Mutating a minibinder against a HAD family hydrolase

The target was a HAD family hydrolase from a Lachnospiraceae bacterium.

Target sequence: MEIIRLAFFDVDGVLSAPEYRDQGEAVIGFTEEGWQHWCEEEEEAGYRYCKPLPPVRTFAEARKKDGSRLFVLTATAGELETRAKVVFVREHYPNLFEAVIPVSHENQKVAVIRRMAKENGIPLTQCMLVEDTLSTLLKAHDAGICAVHVSNIFAGNVSG

Starting binder: MRLTTEEIKDILEEAYRTNSNTPFAKFDFSSIDLESISSDEQLDEFAKRLYRLLLSKWVRNGPNYDDRLIYRDFSAIREVIQLLADKLEEDR

Computed backbone of the complex, before any changes:
């Protein structure tokens, strides 16, 4: 694996372990309509019950120590979800990520990485995507991006 | 991929069954319709939900993020996730 110059991290399942409350009861997810209601009601506090993942923080810190620039790359349904994710990342991962980059769908993630790599004169083999969505990781791998499923971080396997 | 859809379902059900003594015991495994997984998108979504259920279980065990009790579950699920990834790649 080459040296990684740009590293991109998802939020849900990667930086954030999902947890939410519905009428006082713990839930781990919503329907699309329920999620929209949650984001509207909670606004920037939509991730307040979600927990950071210390092994992922350690992994990201190691990438930054090795010289990587770090970004959050996350699919959101709109501005409210994006703001809630920004608040969560800033609270739990301070001074680690340069930006939170929202996309409207997972299938846009590789295109964003390709554009940023081109803008910085960086080959895709020096870009990394950390994800829990298998089809997105497969597309990233096909493009030459170092694709890391987050579960490998928990197993102590950091190769990509 | 050498594994059939039925074999993948058996592995997933066994992984959930071995974890049924957690606070998530109220999750009804019969509410997960494994036989309705008929597209790559449904398989991808199922793998993601399975992993996120394990994350929620791990977080709710509190300050034991590094607890070896959970590591077994992650190792088992990682193997299943790899098999699902191989299935998706085969179908491309």
């Amino acid at each position: 694996m080459e040296i990684i110059r740009l590293a991109f991290f998802d939020v849900d399942g990667v930086l954030s372990a999902p947890e939410y409350r519905d009428q006082g009861e713990a839930v781990i997810g919503f329907t699309e309509e329920g999620w929209q209601h949650w984001c509207e009601e909670e606004e920037e506090a939509g991730y307040r019950y979600c927990k950071p993942l210390p092994p992922v923080r350690t992994f990201a810190e190691a990438r930054k120590k090795d010289g990587s620039r770090l970004f959050v790359l996350t699919a959101t349904a709109g501005e409210l979800e994006t703001r809630a994710k920004v608040v969560f990342v800033r609270e739990h991962y301070p001074n680690l990520f340069e930006a939170v980059i929202p996309v409207s769908h997972e299938n846009q993630k590789v295109a964003v990485i390709r554009r940023m790599a081109k803008e910085n004169g960086i080959p895709l083999t020096q870009c990394m995507l950390v994800e829990d969505t298998l089809s997105t990781l497969l597309k990233a791998h096909d493009a030459g991006i170092c694709a890391v499923h987050v579960s490998n971080i928990f197993a102590g396997n950091v190769s990509g | 991929m050498r594994l059939t859809t039925e074999e993948i379902k058996d592995i997933l059900e066994e992984a959930y069954r071995t974890n049924s003594n957690t606070p998530f015991a109220k999750f009804d495994f019969s509410s997960i319709d494994l036989e309705s997984i008929s597209s790559d998108e449904q398989l991808d979504e199922f793998a993601k939900r399975l992993y996120r259920l394990l994350l929620s279980k791990w977080v709710r065990n509190g300050p034991n993020y590094d607890d070896r009790l959970i590591y077994r579950d992650f190792s088992a699920i990682r193997e299943v996730i790899q098999l699902l990834a191989d299935k998706l790649e085969e179908d491309r």

Every structure and effect described here came from a computer model's assessment of the interface, not from measurement.

The first round introduced V59I, and binding was predicted to weaken. V59, on the binder's second helix, had rested against target A17 and K51. Isoleucine adds just one carbon, which might mean that space there was tight, but the model could not place the variant reliably. The starting design remained the parent sequence.

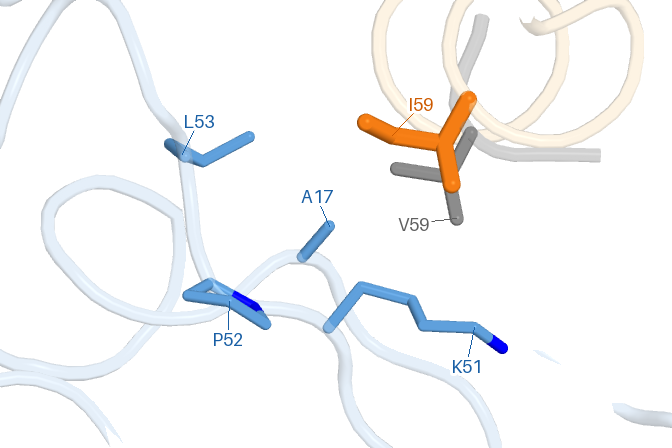
V59I near target A17, K51, P52 and L53, with the old side chain gray, the new one orange and target residues blue. These views use one predicted model apiece and draw its polar contacts as dashes; the text follows the consensus of the predictions, so the two can differ.

When R52K+V59W was introduced, predicted binding declined. R52, also on the second helix, had formed a salt bridge with target D132, hydrogen-bonded to the backbone of D12 and touched P18. Lysine offers fewer hydrogen bonds, and tryptophan is far bulkier than valine. With no trustworthy pose, neither could be singled out, and both were dropped.

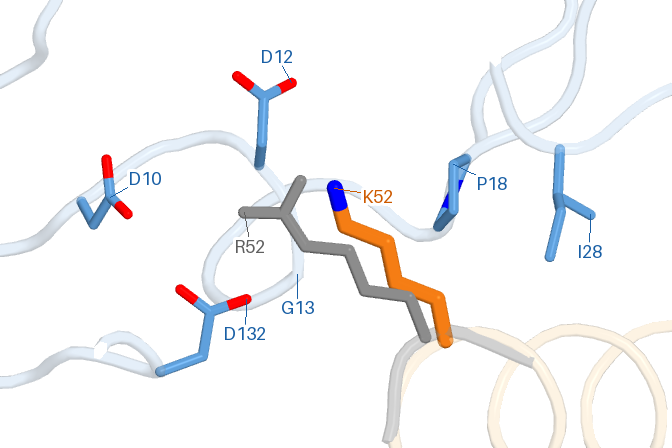
R52K near target D12, G13, P18 and D132.

The model suggested that Y71K left affinity higher than before. Y71, on the third helix, had lain against target F154 and A155 and hydrogen-bonded to the A155 backbone. Lysine only grazed those residues, and the salt bridge from binder R60 to target E19 also disappeared. The contacts did not explain the gain, though the ring was evidently dispensable. Y71K joined the parent sequence.

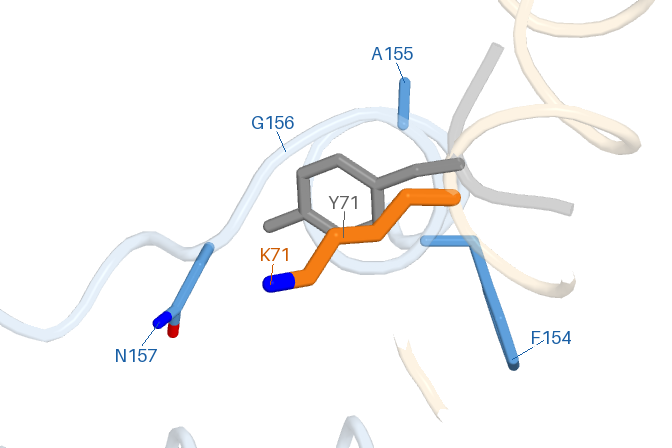
Y71K near target F154, A155 and N157, with the old binder laid onto the new pose.

With Y51I+L55D, predicted binding fell far below that of the parent sequence. These positions sit one turn apart on the second helix. Y51 had hydrogen-bonded to the backbone of target G13 and contacted D132, V150, S151 and F154, while L55 had nestled against target G13, A17, L53 and F154. No reliable pose emerged. Losing the tyrosine and putting a charge on a nonpolar patch could each have been costly, and the pair was discarded.

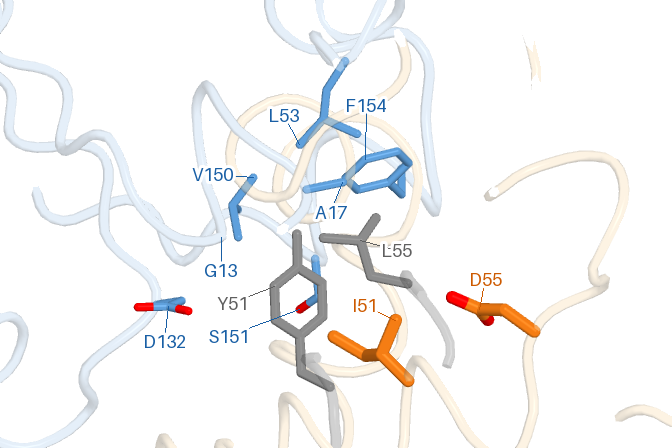
Y51I+L55D near target G13, A17, L53, D132 and F154, with the variant laid onto the earlier pose.

Following S56Y, the binder was expected to hold the target less tightly. S56, on the second helix, had only brushed target I28, whereas tyrosine settled against it. Binder Y51 reached target H149 and the R60 bridge returned, but binder R92 lost its salt bridge to target D142. The ring may have shifted the binder as a whole, and the serine stayed.

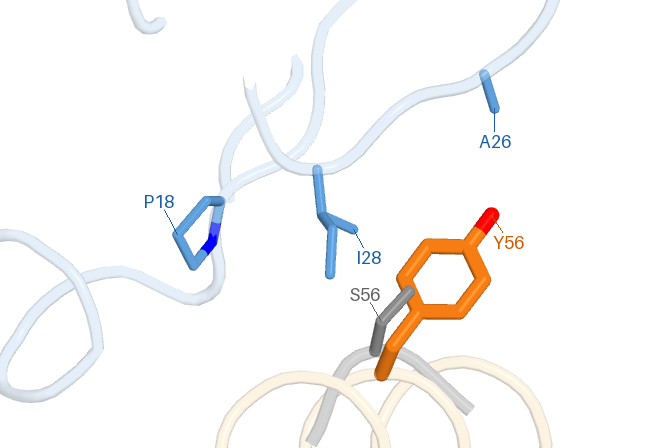
S56Y near target P18, A26 and I28.

On introducing D44L, we saw much looser binding in the prediction. D44, early in the second helix, had hydrogen-bonded to the backbone of target L134 and S135 and to the S135 side chain. A carboxylate is well suited to capping exposed backbone NH groups, which leucine cannot do. That probably explained the loss, although the variant's position was uncertain. D44 was retained.

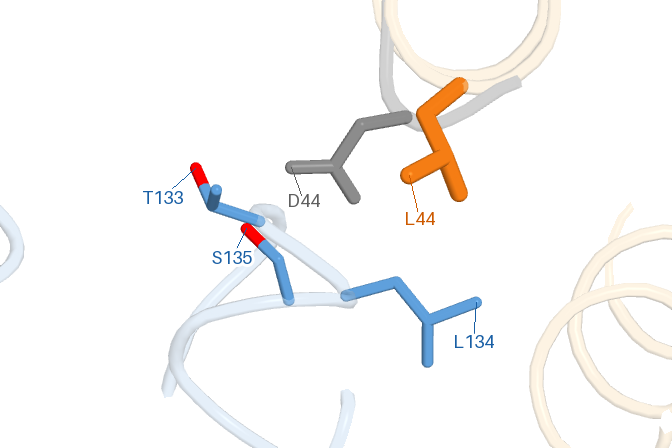
D44L near target T133, L134 and S135.

With L55A, binding was predicted to weaken sharply. The model found no convincing pose once the leucine covering target G13, A17, L53 and F154 was cut back to a methyl group. Alanine is nonpolar and comfortable in a helix, so the likely problem was missing bulk. The patch seemed to need filling, and L55 stayed.

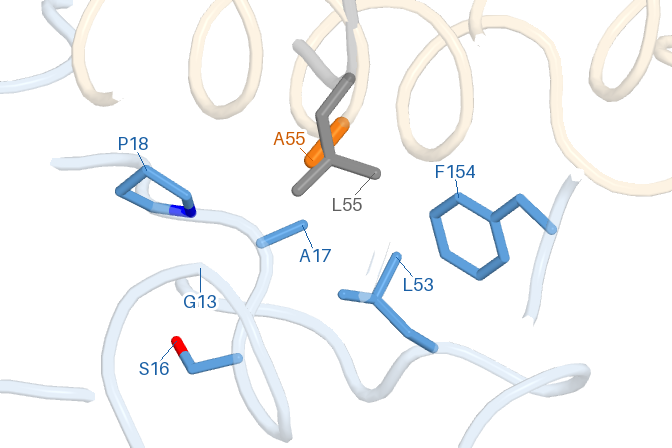
L55A near target G13, A17, L53 and F154.

When R52K was introduced alone, predicted binding declined. Arginine had engaged both target D132 and the D12 backbone, but lysine made only glancing contact with D132. Positive charge alone was apparently insufficient, perhaps because it took the longer, forked side chain to reach both partners. The parent sequence kept R52.

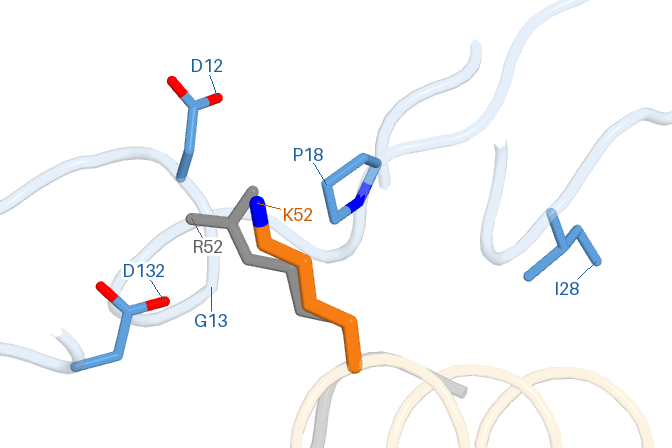
R52K near target D12, G13, I28 and D132.

The model suggested that R52I+S75V left affinity far lower than before. Isoleucine gave up the polar bonds to target D12 and D132 and leaned on P18 and I28 instead. On the third helix, S75 had skimmed target A155, and valine made no lasting contact. Losing arginine's bonds was the likelier cause, given the lysine result, but valine's share was unknown. Neither was kept.

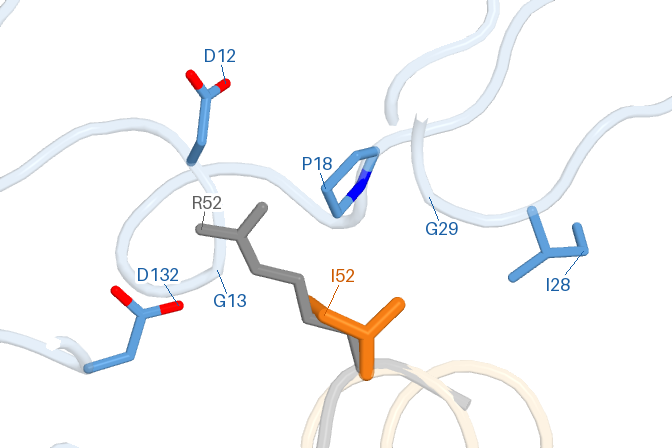
R52I near target D12, P18, I28 and D132.

With F74Y, predicted binding came out below that of the parent sequence. F74, on the third helix, had rested on target F154, and tyrosine did the same, so the contacts offered little explanation. The added hydroxyl may have been awkward in a nonpolar spot where it gained no hydrogen bond to the target. Phenylalanine remained.

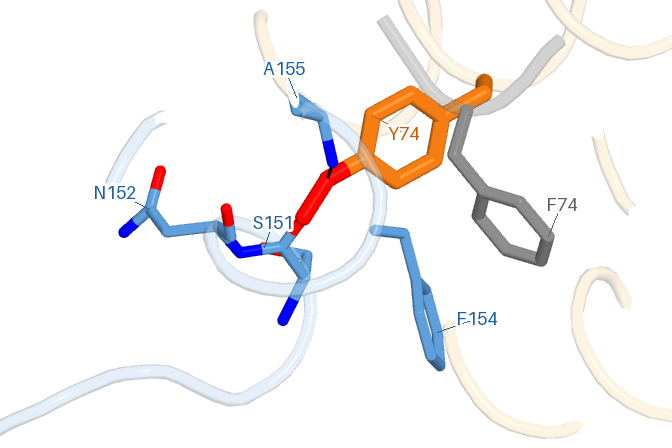
F74Y near target S151, N152, F154 and A155.

Following I70T, the binder was expected to bind less tightly. I70, on the third helix, had made only marginal contact with target F154, and threonine made none that persisted, while binder E89 picked up target L138. So small a change hardly explained the result, though isoleucine may have supported the binder's own fold. The mutation was set aside.

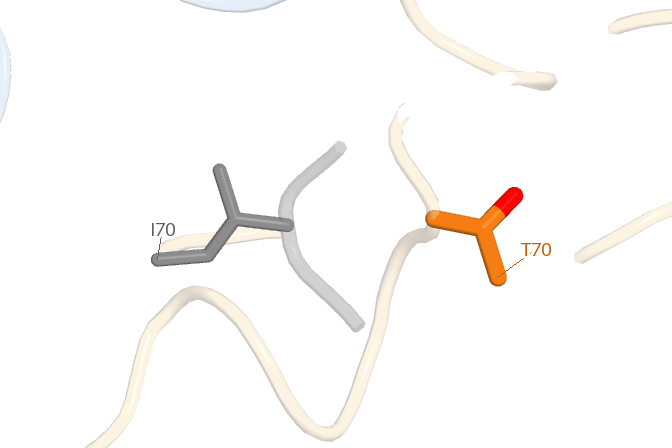
I70T, with the old binder laid onto the new pose and no target residue close enough to draw.

On introducing Y65W+R78T, we saw tighter binding in the prediction. Y65, in the loop between the second and third helices, had no stable target contact in the parent sequence, but tryptophan spread across target L53, P54, P55 and F154. On the third helix, R78 had lain against target S151 and N152, and threonine hydrogen-bonded to S151. Binder Y51 and F74 gained target H149 and A155, respectively, while binder W58 left target L53. A broad ring on a nonpolar surface and a short hydrogen bond were both plausible benefits, and the two entered the parent sequence together.

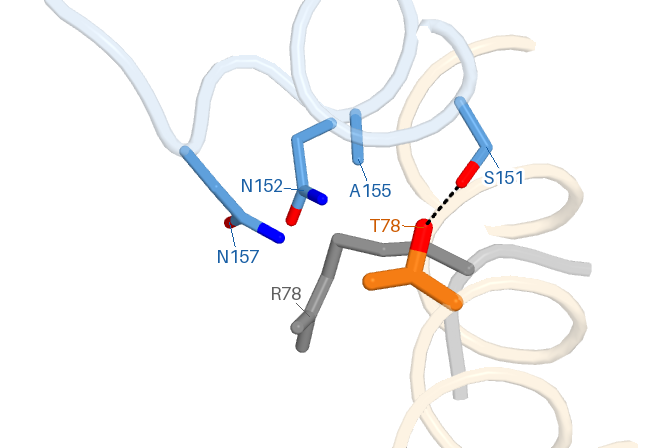
R78T near target S151, N152, A155 and N157.

With W65V+T78Y, binding was predicted to weaken greatly. Valine held none of the tryptophan's contacts, and tyrosine exchanged the hydrogen bond to target S151 for one to N152. Binder W58 moved onto target P55 and F154, but binder K48, Y51 and A85 lost their hold on target T133, F154 and L134, respectively. The disturbance was widespread and could not be assigned to either mutation. W65 and T78 stayed.

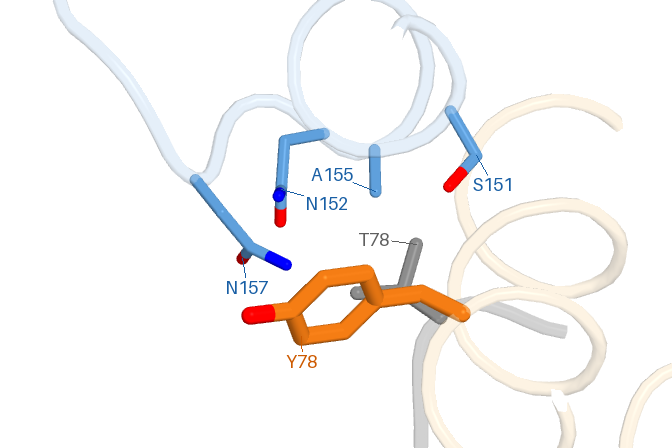
T78Y near target S151, N152, A155 and N157.

When F74H was introduced, predicted binding declined steeply. Histidine hydrogen-bonded to target S151 but abandoned F154 and A155. Binder K48 also lost its hydrogen bond to target T133, and binder V59 and W65 slipped off target A17 and P54. Taken with F74Y, this suggested that the site preferred a wholly nonpolar ring, so F74 was kept.

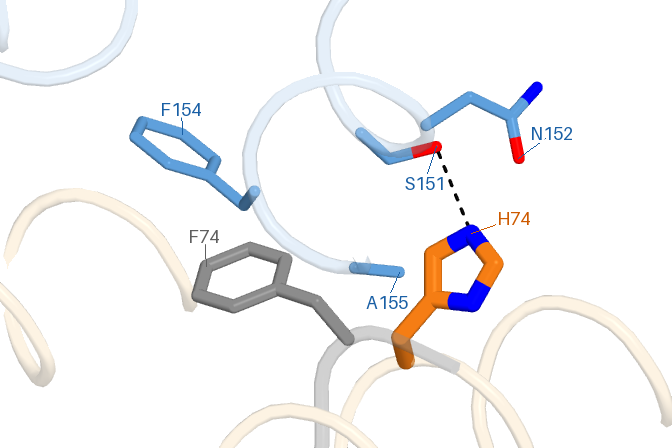
F74H near target S151, N152, F154 and A155.

The model suggested that R60N left affinity lower than before. R60, on the second helix, had been only loosely in touch with target E19 and A26. Asparagine hydrogen-bonded to target E19 and K51, and binder I70 closed on target F154, so the contacts did not account for the decline. Positive charge near E19 may have helped even without a firm salt bridge. Arginine was retained.

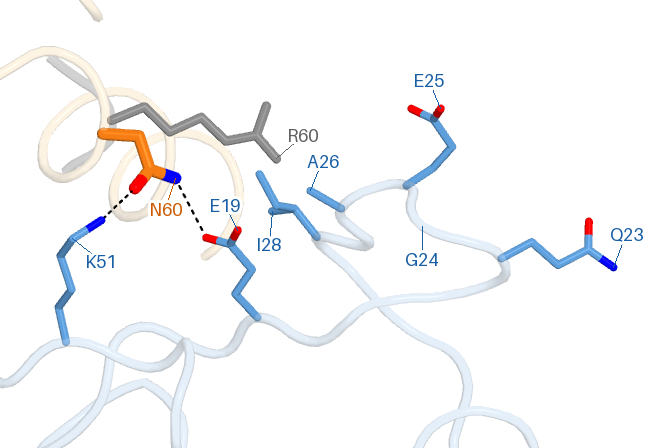
R60N near target E19, A26, I28 and K51.

With Y51K+K71L, predicted binding landed far below that of the parent sequence, and the pose could not be trusted. Binder Y51 had bonded to the target G13 backbone and spanned D132, H149, V150, S151 and F154, whereas K71 had touched only A155. A flexible, charged chain seemed a poor substitute for so enclosed a ring, but Y51 was never mutated alone. Both mutations were dropped.

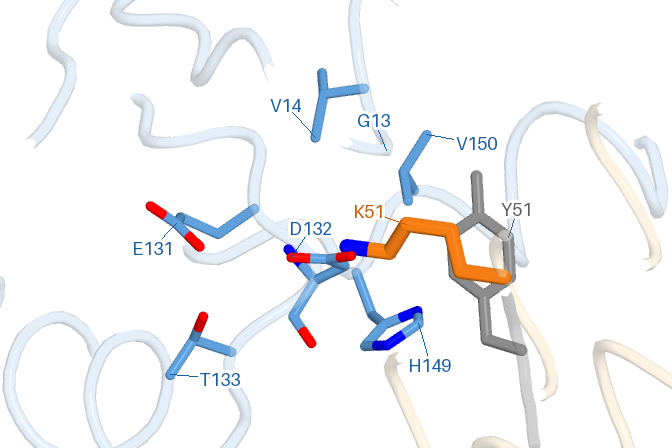
Y51K near target G13, D132, H149 and V150, with the variant laid onto the earlier pose.

Following V59G, the binder was expected to bind far less tightly, and the model could not settle on a placement. Glycine removed the side chain that had met target A17 and K51, and it also tends to loosen helices. Since isoleucine had scored lower too, as had the pair containing tryptophan, the site appeared to suit valine's size. V59 stayed.

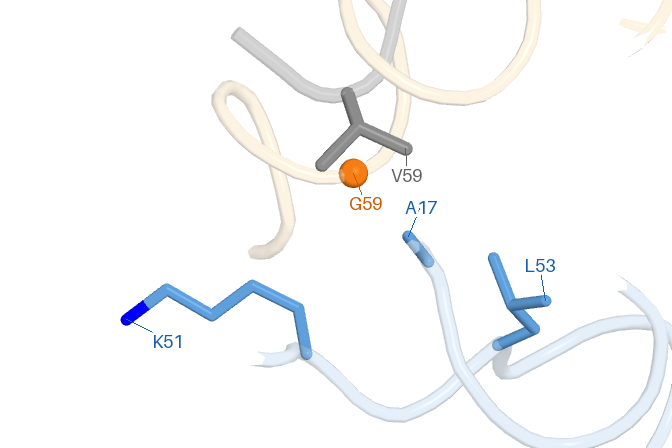
V59G near target A17, K51 and L53.

On introducing I81L, we saw tighter binding in the prediction. Both side chains lay against target L134 and H149 from the third helix, and binder A85 lost its contact with L134, so there was no new contact to credit. Leucine may have fitted the surface better, or helped through its stronger preference for helices. It was carried forward.

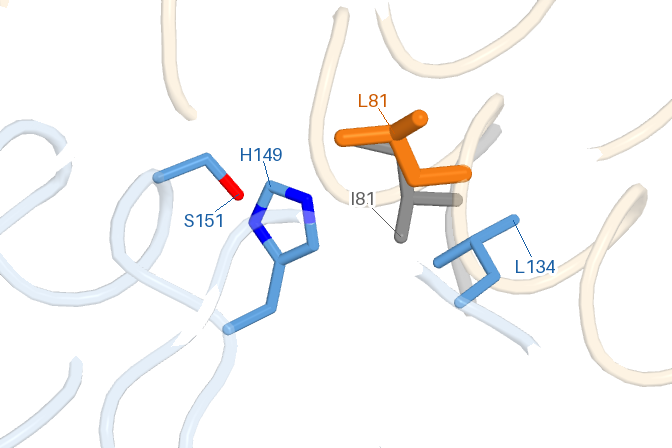
I81L near target L134, H149 and S151.

The best design overall carried Y65W+Y71K+R78T+I81L. It had a confidently modelled interface and was predicted to bind far better than the start.

Final binder: MRLTTEEIKDILEEAYRTNSNTPFAKFDFSSIDLESISSDEQLDEFAKRLYRLLLSKWVRNGPNWDDRLIKRDFSAITEVLQLLADKLEEDR

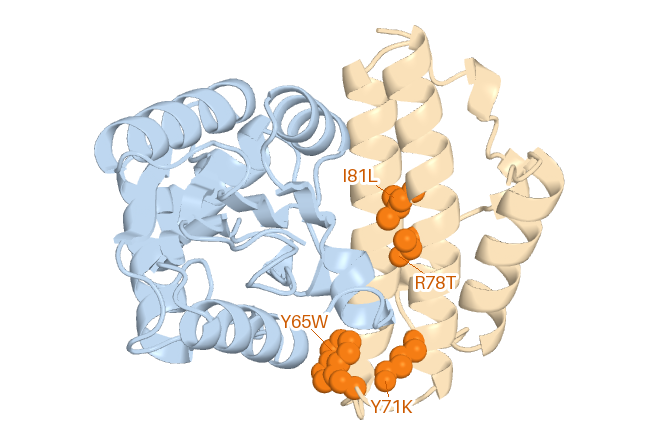
The whole final complex, with the target pale blue, the binder pale orange and the side chains that differ from the start as orange spheres.

For this target, the predictions favored a second helix with precise polar anchors: aspartate at binder position 44 for the target's L134 and S135 backbone, and arginine at 52 for target D12 and D132. Alongside them, they favored a full-sized leucine at 55 and a compact valine at 59 against the patch around target A17. Tyrosine at 51 also appeared central, though that rested on its many contacts and on paired mutations.

Around target F154, the predictions favored phenylalanine at binder position 74 and tryptophan at 65, the latter tested only together with threonine at 78, which bonded to target S151. Leucine was preferred to isoleucine at 81, against target L134 and H149, and lysine to tyrosine at 71. They argued against replacing the polar anchors, shrinking 55, resizing 59, making the ring at 74 more polar, putting a large ring at 56, or giving up R60 or I70. New contacts alone were a poor guide, since several variants gained hydrogen bonds or packing and were still predicted to bind less well.